Designing a helical minibinder against an actinomycete alpha/beta hydrolase

The site on this alpha/beta hydrolase from Actinomycetes posed a problem of mixed chemistry. Formed mostly by loops, it placed hydrophobic side chains among acidic groups, basic groups and backbone amides. A binder had to cover the oily surfaces while compensating any polar group that it cut off from water. Every structure and every judgment of binding below came from computation, and none from experiment.

The target sequence was: MAPETVFGVPTRWERDSDKVAVLLPGAAYVPARPLLHLARTVLVRRGWSVQEIWWETPETRDQDEMAAWVMEQARAALDAEGDVPRVLLVAKSLGSFAAPLAAERGLPAIWLTPLLRYALVADALRRSREPALLVGGGADRSWDGKTAVATGHEYIEIPGADHGLEGEDAVESARMLVDATTAMDRFVAALG

The starting binder, 64 residues forming two helices joined by a loop, was: MSREEARLLYERLFKHVFRASEKYRRLLAKGGDNDFDRDFLDELEKEIIKDMEFLVYIYRRYLS

Folding the sequences together gives this model.
């Protein structure tokens, strides 16, 4: 089922028509929040068209049902882009349940606070062959540094950062955003 | 951000926060006894609060 939207406001930025980044949110972490906003800013400034996805998750207590739902949303979003030569997936938290789809389609990706504690995500990242960047917090329950290393992908673990990639102190939280944004900028630049 | 852009973002975020809050309340009423359900509720709670603060900021900064 396609995502329900009641916003009516365009969520797309047009730049180069040959490269599009699709941004998947978290459960309630919307694209307007700092990490996804800065991801968009990096991408737009480097010539990528960007499609933000705003969604309302189903009321389910079942992990498999939620993962299937996220995958269907990601599939619909990617299919809507058609035959664009270059596609990059950027996903926050719950959006990382799309990792099997990224692996299946051979997509490069940025995974912000991916849910590494769930085997579906970890296994997909281990089999993904395209470039990926994993950004996680050392204090995030959903992140596991050994799992990130085992994927073989570029990763950054930000010491003390929680699931929002924030700390207790405002200055430290600002530095965490700089670190995450710097890693994203370098990754996108390397994709060319 | 222009006043018009802020108004559109405000309306989008308001609907999101309202619906997310209703969902959170209904999930609390069901109760949950597995790790995923608890993780999901914890995430909703934290992010709804931050979205609410953002909504107030947009209103006061651009629309008041």
């Amino acid at each position: 089922m396609a995502p329900e939207t009641v916003f009516g406001v365009p969520t797309r930025w047009e730049r180069d028509s040959d490269k599009v980044a699709v941004l998947l949110p978290g459960a309630a972490y919307v694209p307007a929040r700092p990490l996804l906003h800065l991801a968009r800013t990096v991408l737009v400034r480097r010539g990528w068209s960007v499609q933000e996805i705003w969604w309302e998750t189903p009321e389910t207590r079942d992990q498999d049902e939620m993962a299937a739902w996220v995958m269907e949303q990601a599939r619909a979003a990617l299919d809507a882009e058609g035959d664009v030569p270059r596609v990059l997936l950027v996903a926050k938290s719950l959006g990382s349940f799309a990792a099997p789809l990224a692996a299946e389609r051979g997509l490069p990706a940025i995974w912000l606070t991916p849910l590494l504690r769930y085997a579906l995500v970890a296994d997909a990242l281990r089999r993904s062959r395209e470039p990926a960047l994993l950004v996680g917090g050392g204090a995030d329950r959903s992140w596991d540094g050994k799992t990130a290393v085992a994927t073989g992908h570029e990763y950054i673990e930000i010491p003390g950062a929680d699931h929002g990639l924030e700390g207790e102190d405002a200055v430290e939280s600002a530095r965490m955003l700089v670190d995450a944004t710097t890693a994203m900028d370098r990754f996108v630049a390397a994709l060319g | 951000m222009s006043r018009e852009e802020a108004r559109l973002l405000y309306e989008r975020l308001f609907k999101h926060v309202f619906r997310a809050s209703e969902k959170y309340r209904r999930l609390l009423a069901k109760g949950g006894d597995n790790d995923f359900d608890r993780d999901f509720l914890d995430e909703l709670e934290k992010e709804i609060i931050k979205d609410m603060e953002f909504l107030v900021y947009i209103y006061r900064r651009y629309l008041s």

Each round made one or more replacements in the template, the best design up to that point, and was compared with it.

Round 1. The replacements L8→Y and L13→Y put aromatic rings on the binder's first helix, where L8 had rested on target V9 and L13 had grazed target V30. With the two tyrosines, the predicted affinity of the binder for the target fell, and the template was kept. The variant could not be placed reliably on the target. The rings may have been too bulky, although the pair could not show which was responsible.

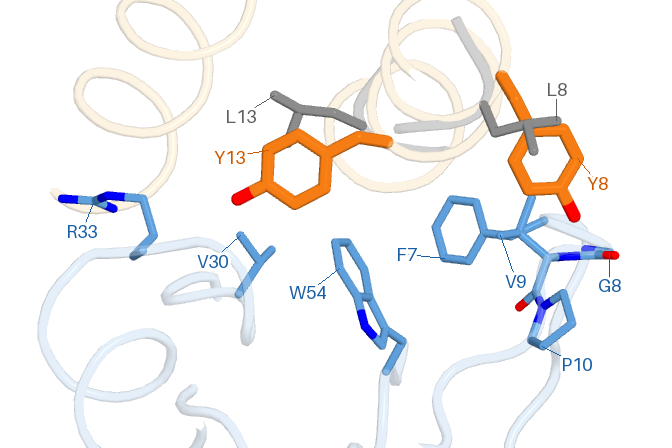
L8→Y and L13→Y are laid onto the earlier design's pose near target F7, V9, V30 and W54, with old side chains gray, new ones orange and target residues blue. In every panel, a dashed line is a polar contact in that particular model; only those that persist from model to model count as bonds in the text.

Round 2. E47→K and F54→V altered the second helix. Binder E47 had lain against target A28 and Y29 and formed a salt bridge with target R33, while binder F54 had covered target A32. The predicted affinity was severely compromised, and both replacements were dropped. No dependable pose emerged. Lysine would have brought a positive charge toward the arginine and valine would have covered less surface, so either could have contributed.

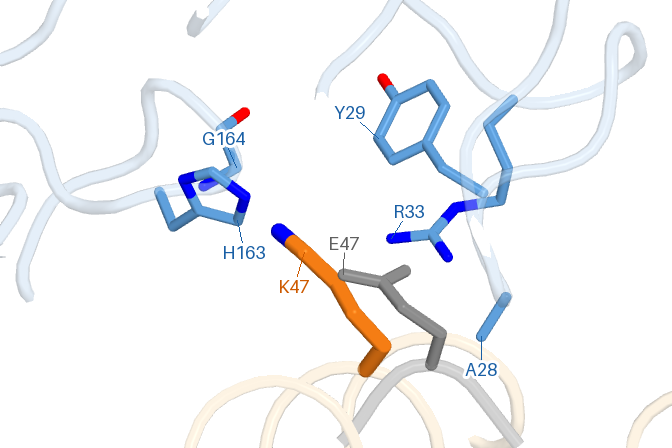
E47→K is shown with target A28, Y29, R33 and H163.

Round 3. R26→T, D33→W and E47→L each removed a charge from the binder. The old residues had formed salt bridges with target E59, R61 and R33, respectively, from the first helix, the loop and the second helix. In silico, the combination was expected to lower affinity sharply, and it was discarded. The binding geometry was uncertain, but giving up these ion pairs together was a plausible cause.

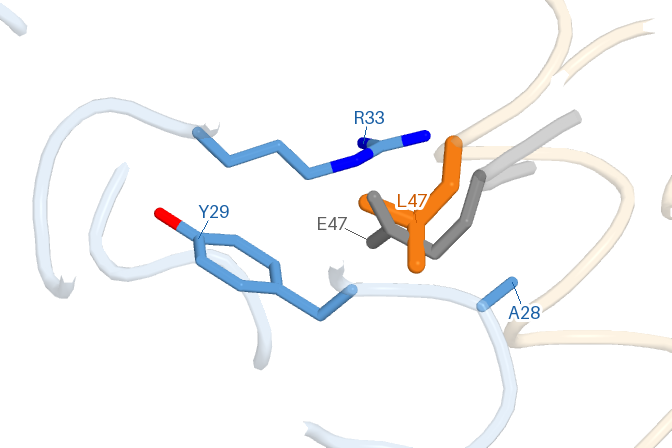
E47→L is shown with target A28, Y29 and R33.

Round 4. L8→Y was made alone, changing the leucine that lay on target V9. With this replacement, the computed affinity fell, and leucine stayed. There was no trustworthy pose to inspect. This tyrosine was evidently enough to cause a loss like that of round 1, perhaps because its broad ring and hydroxyl suited the small valine less well than an aliphatic chain did.

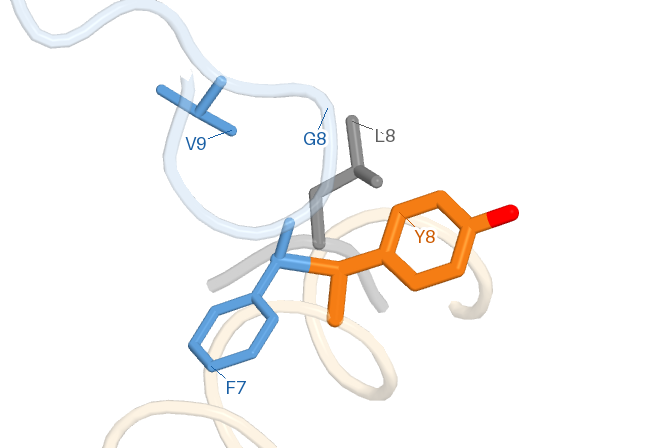
L8→Y is shown with target F7, G8 and V9.

Round 5. R12→M and D51→K changed both helices. Binder R12 had stretched across target F7, V9 and W54 and hydrogen-bonded to the V9 backbone, and binder D51 had paired with target R33. The modelled affinity was heavily compromised, so the template stood. The complex was not predicted with confidence. Methionine could not donate the side-chain hydrogen bond, and lysine would have faced a like charge, but the two effects were not separated.

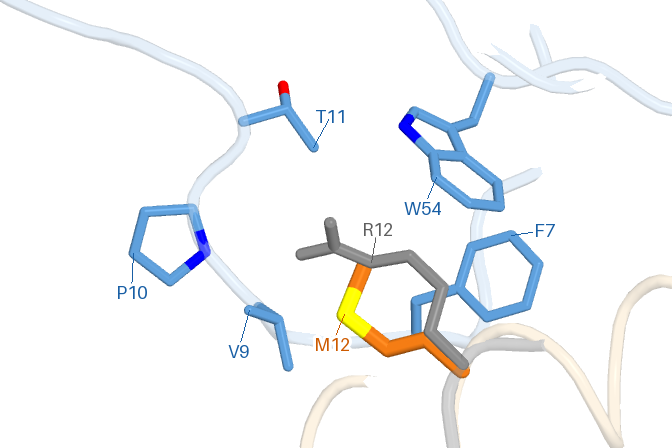
R12→M is laid onto the earlier design's pose beside target F7, V9, P10 and W54.

Round 6. The replacements were K23→N and L44→I. On the first helix, K23 had hydrogen-bonded to the side chain and backbone of target T57 and leaned on target E59; on the second, L44 had touched target A27. In silico, the pair was expected to lower affinity, and neither was retained. With no firm pose, the cause remained conjectural: asparagine may have been too short to reach T57, or the branching of isoleucine may have fitted poorly.

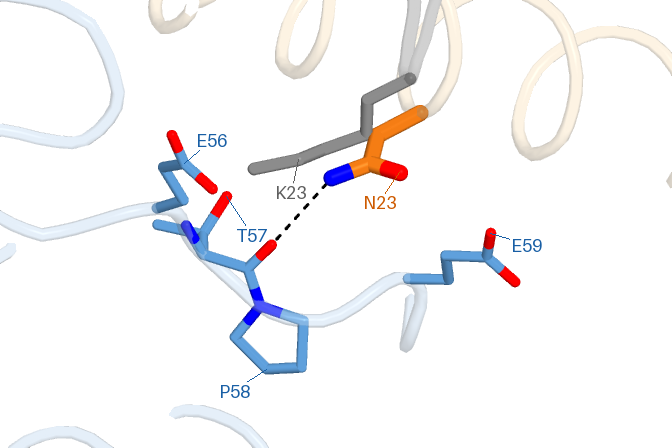
K23→N is shown with target E56, T57, P58 and E59.

Round 7. R12→F, H16→Y and D51→E were combined. Binder R12 had contacted target F7, V9 and W54, binder H16 had sat on target V30, and binder D51 had bridged to target R33. With these replacements, the predicted affinity fell, leaving the template unchanged. The variant had no convincing placement. Phenylalanine, like methionine, lacked the hydrogen-bond donors of arginine, though the other two changes could also have mattered.

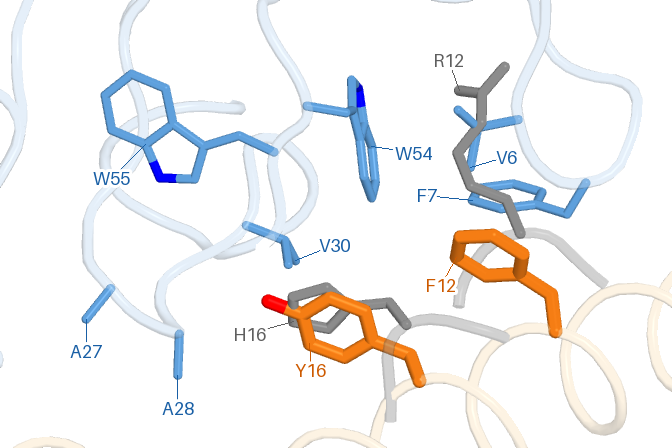
R12→F and H16→Y are shown with target V6, F7, A28, V30 and W54.

Round 8. E11→D, E43→I and E47→D replaced three binder glutamates. E11 had only brushed target F7, E43 had hydrogen-bonded to target S93 and the A27 backbone, and E47 had touched target A28 and Y29 while pairing with target R33. The predicted affinity improved, and this variant became the template. D11 made no lasting contact, I43 settled against target H163, and D47 exchanged the salt bridge for hydrogen bonds to the backbone of target A28 and Y29. Binder D39 also came to rest on target Y118, and binder K50 lost its close like-charge approach to target R33. The shorter acid probably matched the loop backbone, and isoleucine may have avoided the cost of burying a charge, but neither was tested alone.

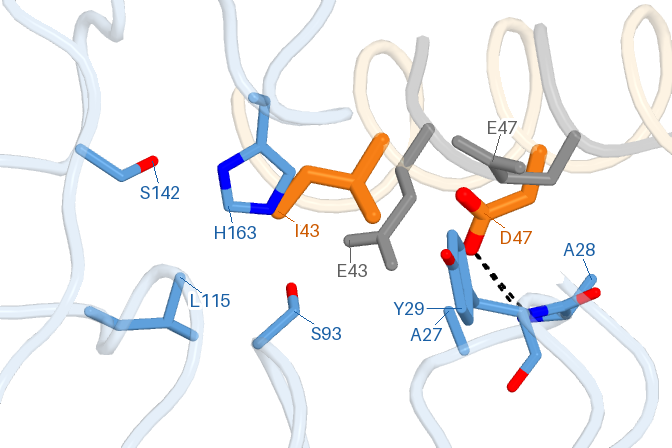
E43→I and E47→D are shown with target A27, A28, Y29, S93 and H163.

Round 9. D47→W replaced the aspartate that hydrogen-bonded to the backbone of target A28 and Y29. In silico, it was expected to lower affinity greatly, and aspartate was kept. No reliable complex resulted. An indole could not accept those hydrogen bonds and was probably too large for the space beside the loop.

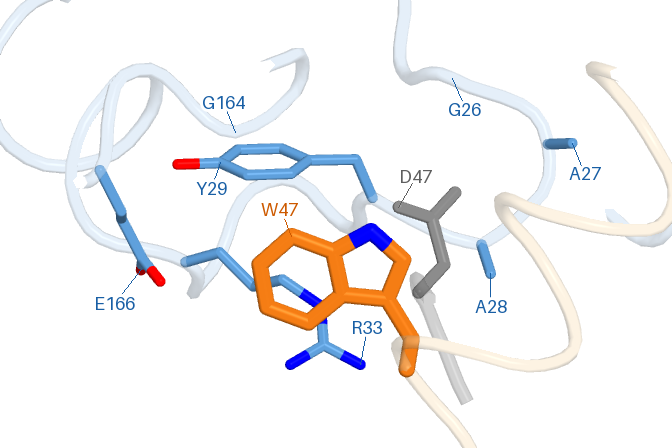
D47→W is shown with target A28, Y29, R33 and E166.

Round 10. D51→W, one helical turn farther along, replaced an aspartate salt-bridged to target R33. With this tryptophan, the computed affinity fell steeply, and the template stood. The pose was again uncertain. The ring may have crowded the neighbouring target loop while offering the arginine no oxygen as a partner.

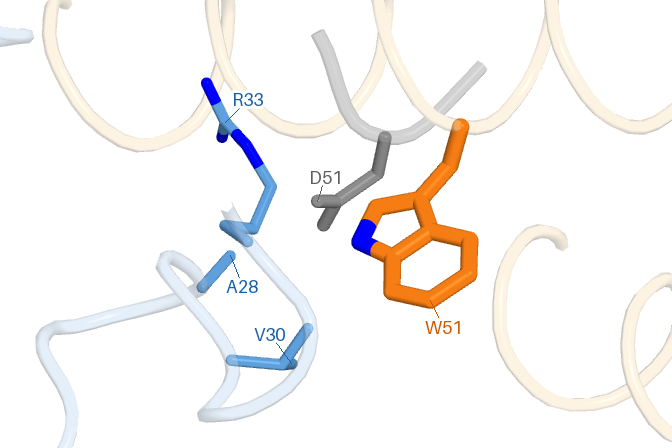
D51→W is shown with target A28, V30 and R33.

Round 11. L13→A, D39→N and F54→V were made together. Binder L13 now lay on target V30, and binder F54 on target A32; binder D39 had formed salt bridges with target R117 and R141 and a hydrogen bond with target Y118. The predicted affinity was compromised, and the variant was set aside. A13 touched target F7 instead, V54 had no consistent partner, and N39 hydrogen-bonded to target Y118 and S142 without the salt bridges. Binder D35 gained a hydrogen bond to target Y118, which apparently did not offset the lost charge pairing and nonpolar cover.

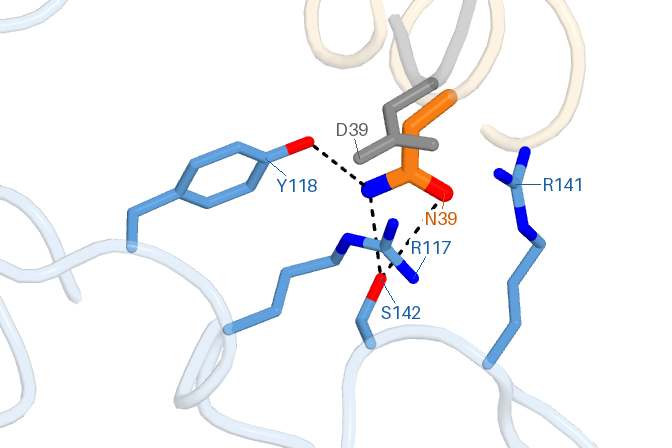
D39→N is shown with target R117, Y118, R141 and S142.

Round 12. D37→Q and D47→V removed two acids from the second helix. D37 had only skimmed target R61 in this template, whereas D47 had engaged the backbone of target A28 and Y29. In silico, the pair was expected to lower affinity drastically, and it was not adopted. No secure pose was found. Valine was the likelier cause, since it erased the more substantial contacts, but it was not isolated.

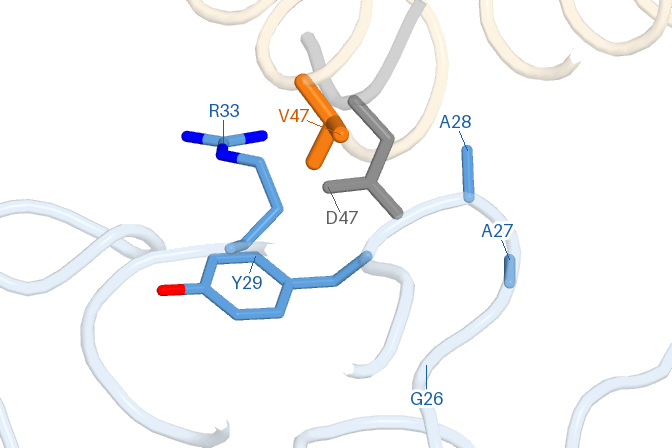
D47→V is shown with target A27, A28, Y29 and R33.

Round 13. D51→E lengthened the acid paired with target R33 by one methylene. With it, the predicted affinity stayed about where it was, and the template was retained. E51 merely grazed target A28, V30 and R33, while binder L13 gained contact with target W54. Either the lost salt bridge had been worth little or the new packing made up for it.

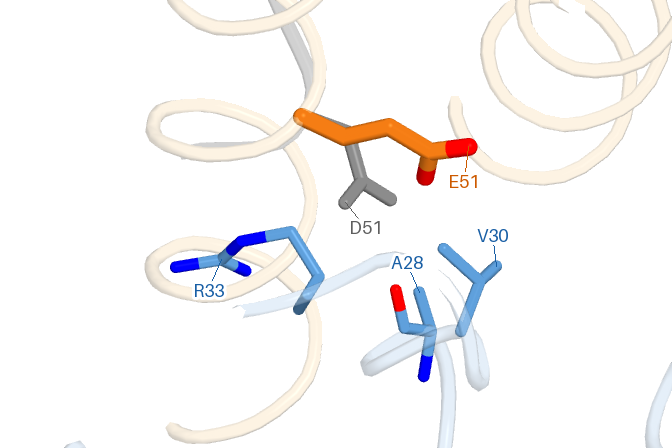
D51→E is shown with target A28, V30 and R33.

Round 14. L13→Y was made alone, at the first-helix leucine lying on target V30. The modelled affinity was severely compromised, so leucine remained. The variant could not be positioned with confidence. A compact aliphatic side chain seemed to suit this spot better than a long ring with a polar tip.

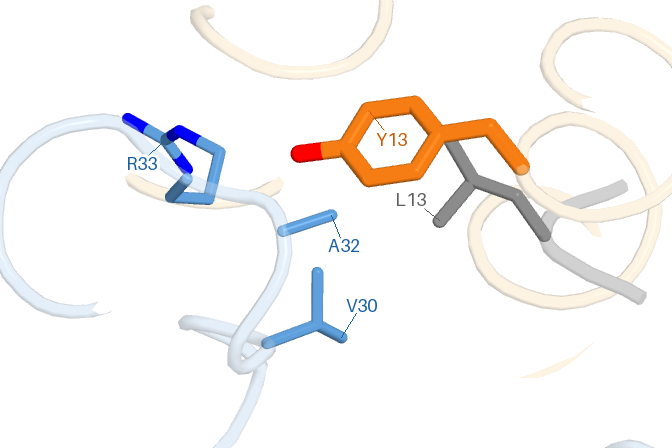
L13→Y is shown with target V30, A32 and R33.

Round 15. D51→N exchanged the acid bridging to target R33 for an amide of nearly the same size. In silico, it was expected to raise affinity greatly, and the variant became the template. N51 hydrogen-bonded to the backbone of target A28, and binder H16 gained a hydrogen bond to the backbone of target W55. Unlike aspartate or glutamate, asparagine could donate a hydrogen bond to a backbone carbonyl, and unlike tryptophan it needed no extra room. That combination probably outweighed the lost ion pair.

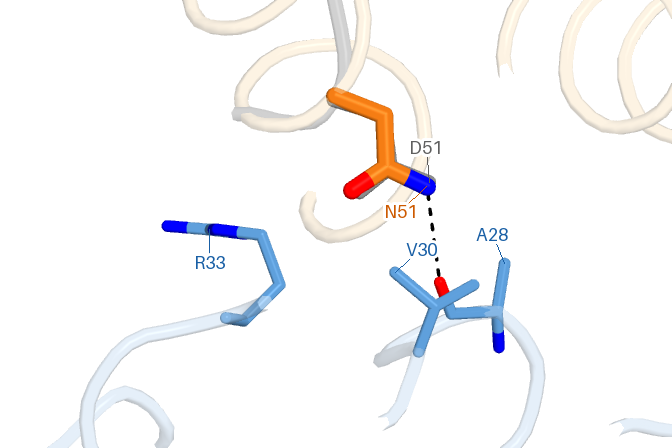
D51→N is shown with target A28, V30 and R33.

Round 16. D11→E restored the starting residue at a position that barely reached target F7, and D37→S replaced an acid that by now lay against target R61 in a salt bridge. With the pair, the predicted affinity rose, and both were carried forward. E11 had no steady partner, while S37 touched and hydrogen-bonded to target R61. Binder L27 gained contact with target T60 and a backbone hydrogen bond to target R61, and binder D35 paired with target R117; binder K15 and K30 lost their packing on target F7 and R61, respectively. The small serine may have let this target loop settle closer, although its share of the gain was not established.

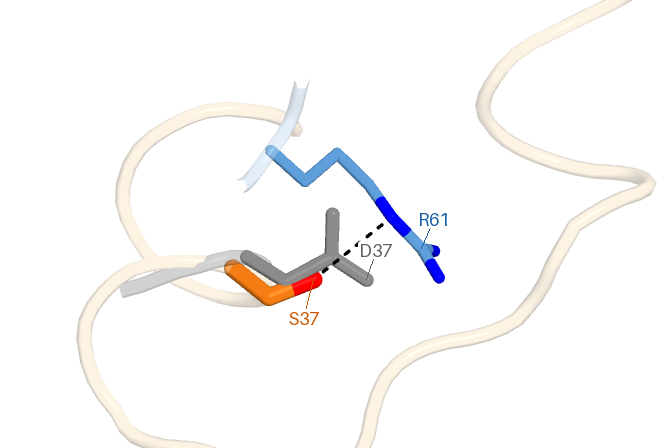
D37→S is shown with target R61.

Round 17. R12→W and L27→Q altered the first helix, where R12 now rested on target V6 and W54, and L27 lay along target E59, T60 and R61. The predicted affinity was compromised, and the template held. W12 spread over target V6, F7, V30 and W54, but Q27 scarcely met the loop. Although some new contacts formed elsewhere, the hydrogen bonds from binder H16 to target W55 and from binder D35 to target Y118 disappeared, as did the salt bridge from binder K30 to target E59. The broader aromatic contact apparently could not repay these losses.

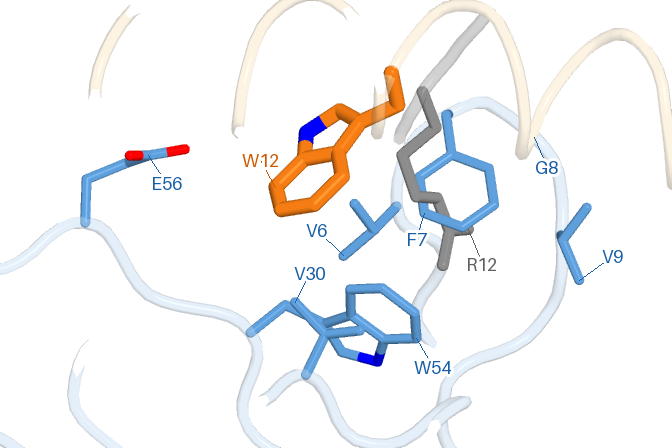
R12→W is shown with target V6, F7, V30 and W54.

Round 18. L41→E and N51→Q changed the second helix. L41 had leaned on target R61, and N51 had hydrogen-bonded to target R33 as well as the A28 backbone. In silico, the pair was expected to lower affinity sharply, and it was rejected. E41 formed a salt bridge with target R61, but Q51 only brushed target V30 and R33. Binder L13 gained contact with target W54, while binder L27, D35 and F36 lost contacts with target T60, Y118 and L94, respectively. Glutamine may have been too long to keep the hydrogen bonds, though E41 could have shared the blame.

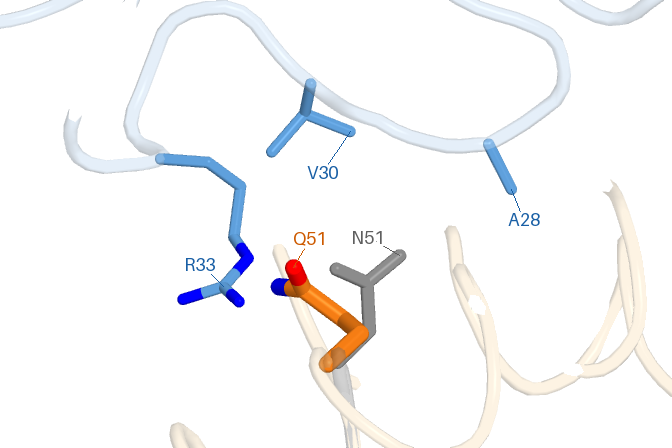
N51→Q is shown with target A28, V30 and R33.

The best design was the template from round 16, which differed from the start by D37→S, E43→I, E47→D and D51→N. Its interface was modelled with confidence, and its predicted affinity was far higher than that of the starting binder.

Its sequence was: MSREEARLLYERLFKHVFRASEKYRRLLAKGGDNDFSRDFLDILEKDIIKNMEFLVYIYRRYLS

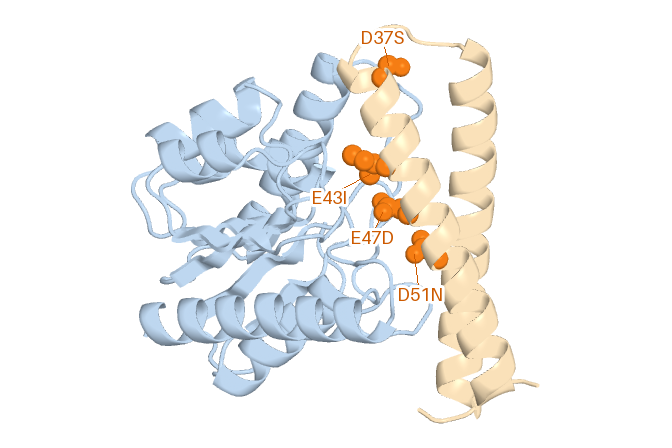
The whole final complex is shown with the target pale blue, the binder pale orange and the side chains that differ from the start as orange spheres.

For this target, the predictions favored short polar side chains facing the backbone of target A28 and Y29: aspartate at binder position 47 and, most clearly, asparagine at 51. Isoleucine at 43, against target H163, and serine at 37, against target R61, belonged to favorable combinations. Binder F36 and F40 supplied aromatic packing around target M66 but were never varied, and binder L13, L27, L41, L44 and F54 added nonpolar cover. The favored designs also kept R12 on target W54, H16 at the target W55 backbone, and complementary charges, with binder R19, K23, R26 and K30 along target E56 to E59, binder D35 and D39 at target R117, and binder K50 at target E166. The predictions argued against tyrosine at binder positions 8 and 13 and tryptophan at 47 and 51 and, less directly, against positive charges facing target R33 or the loss of several salt bridges at once.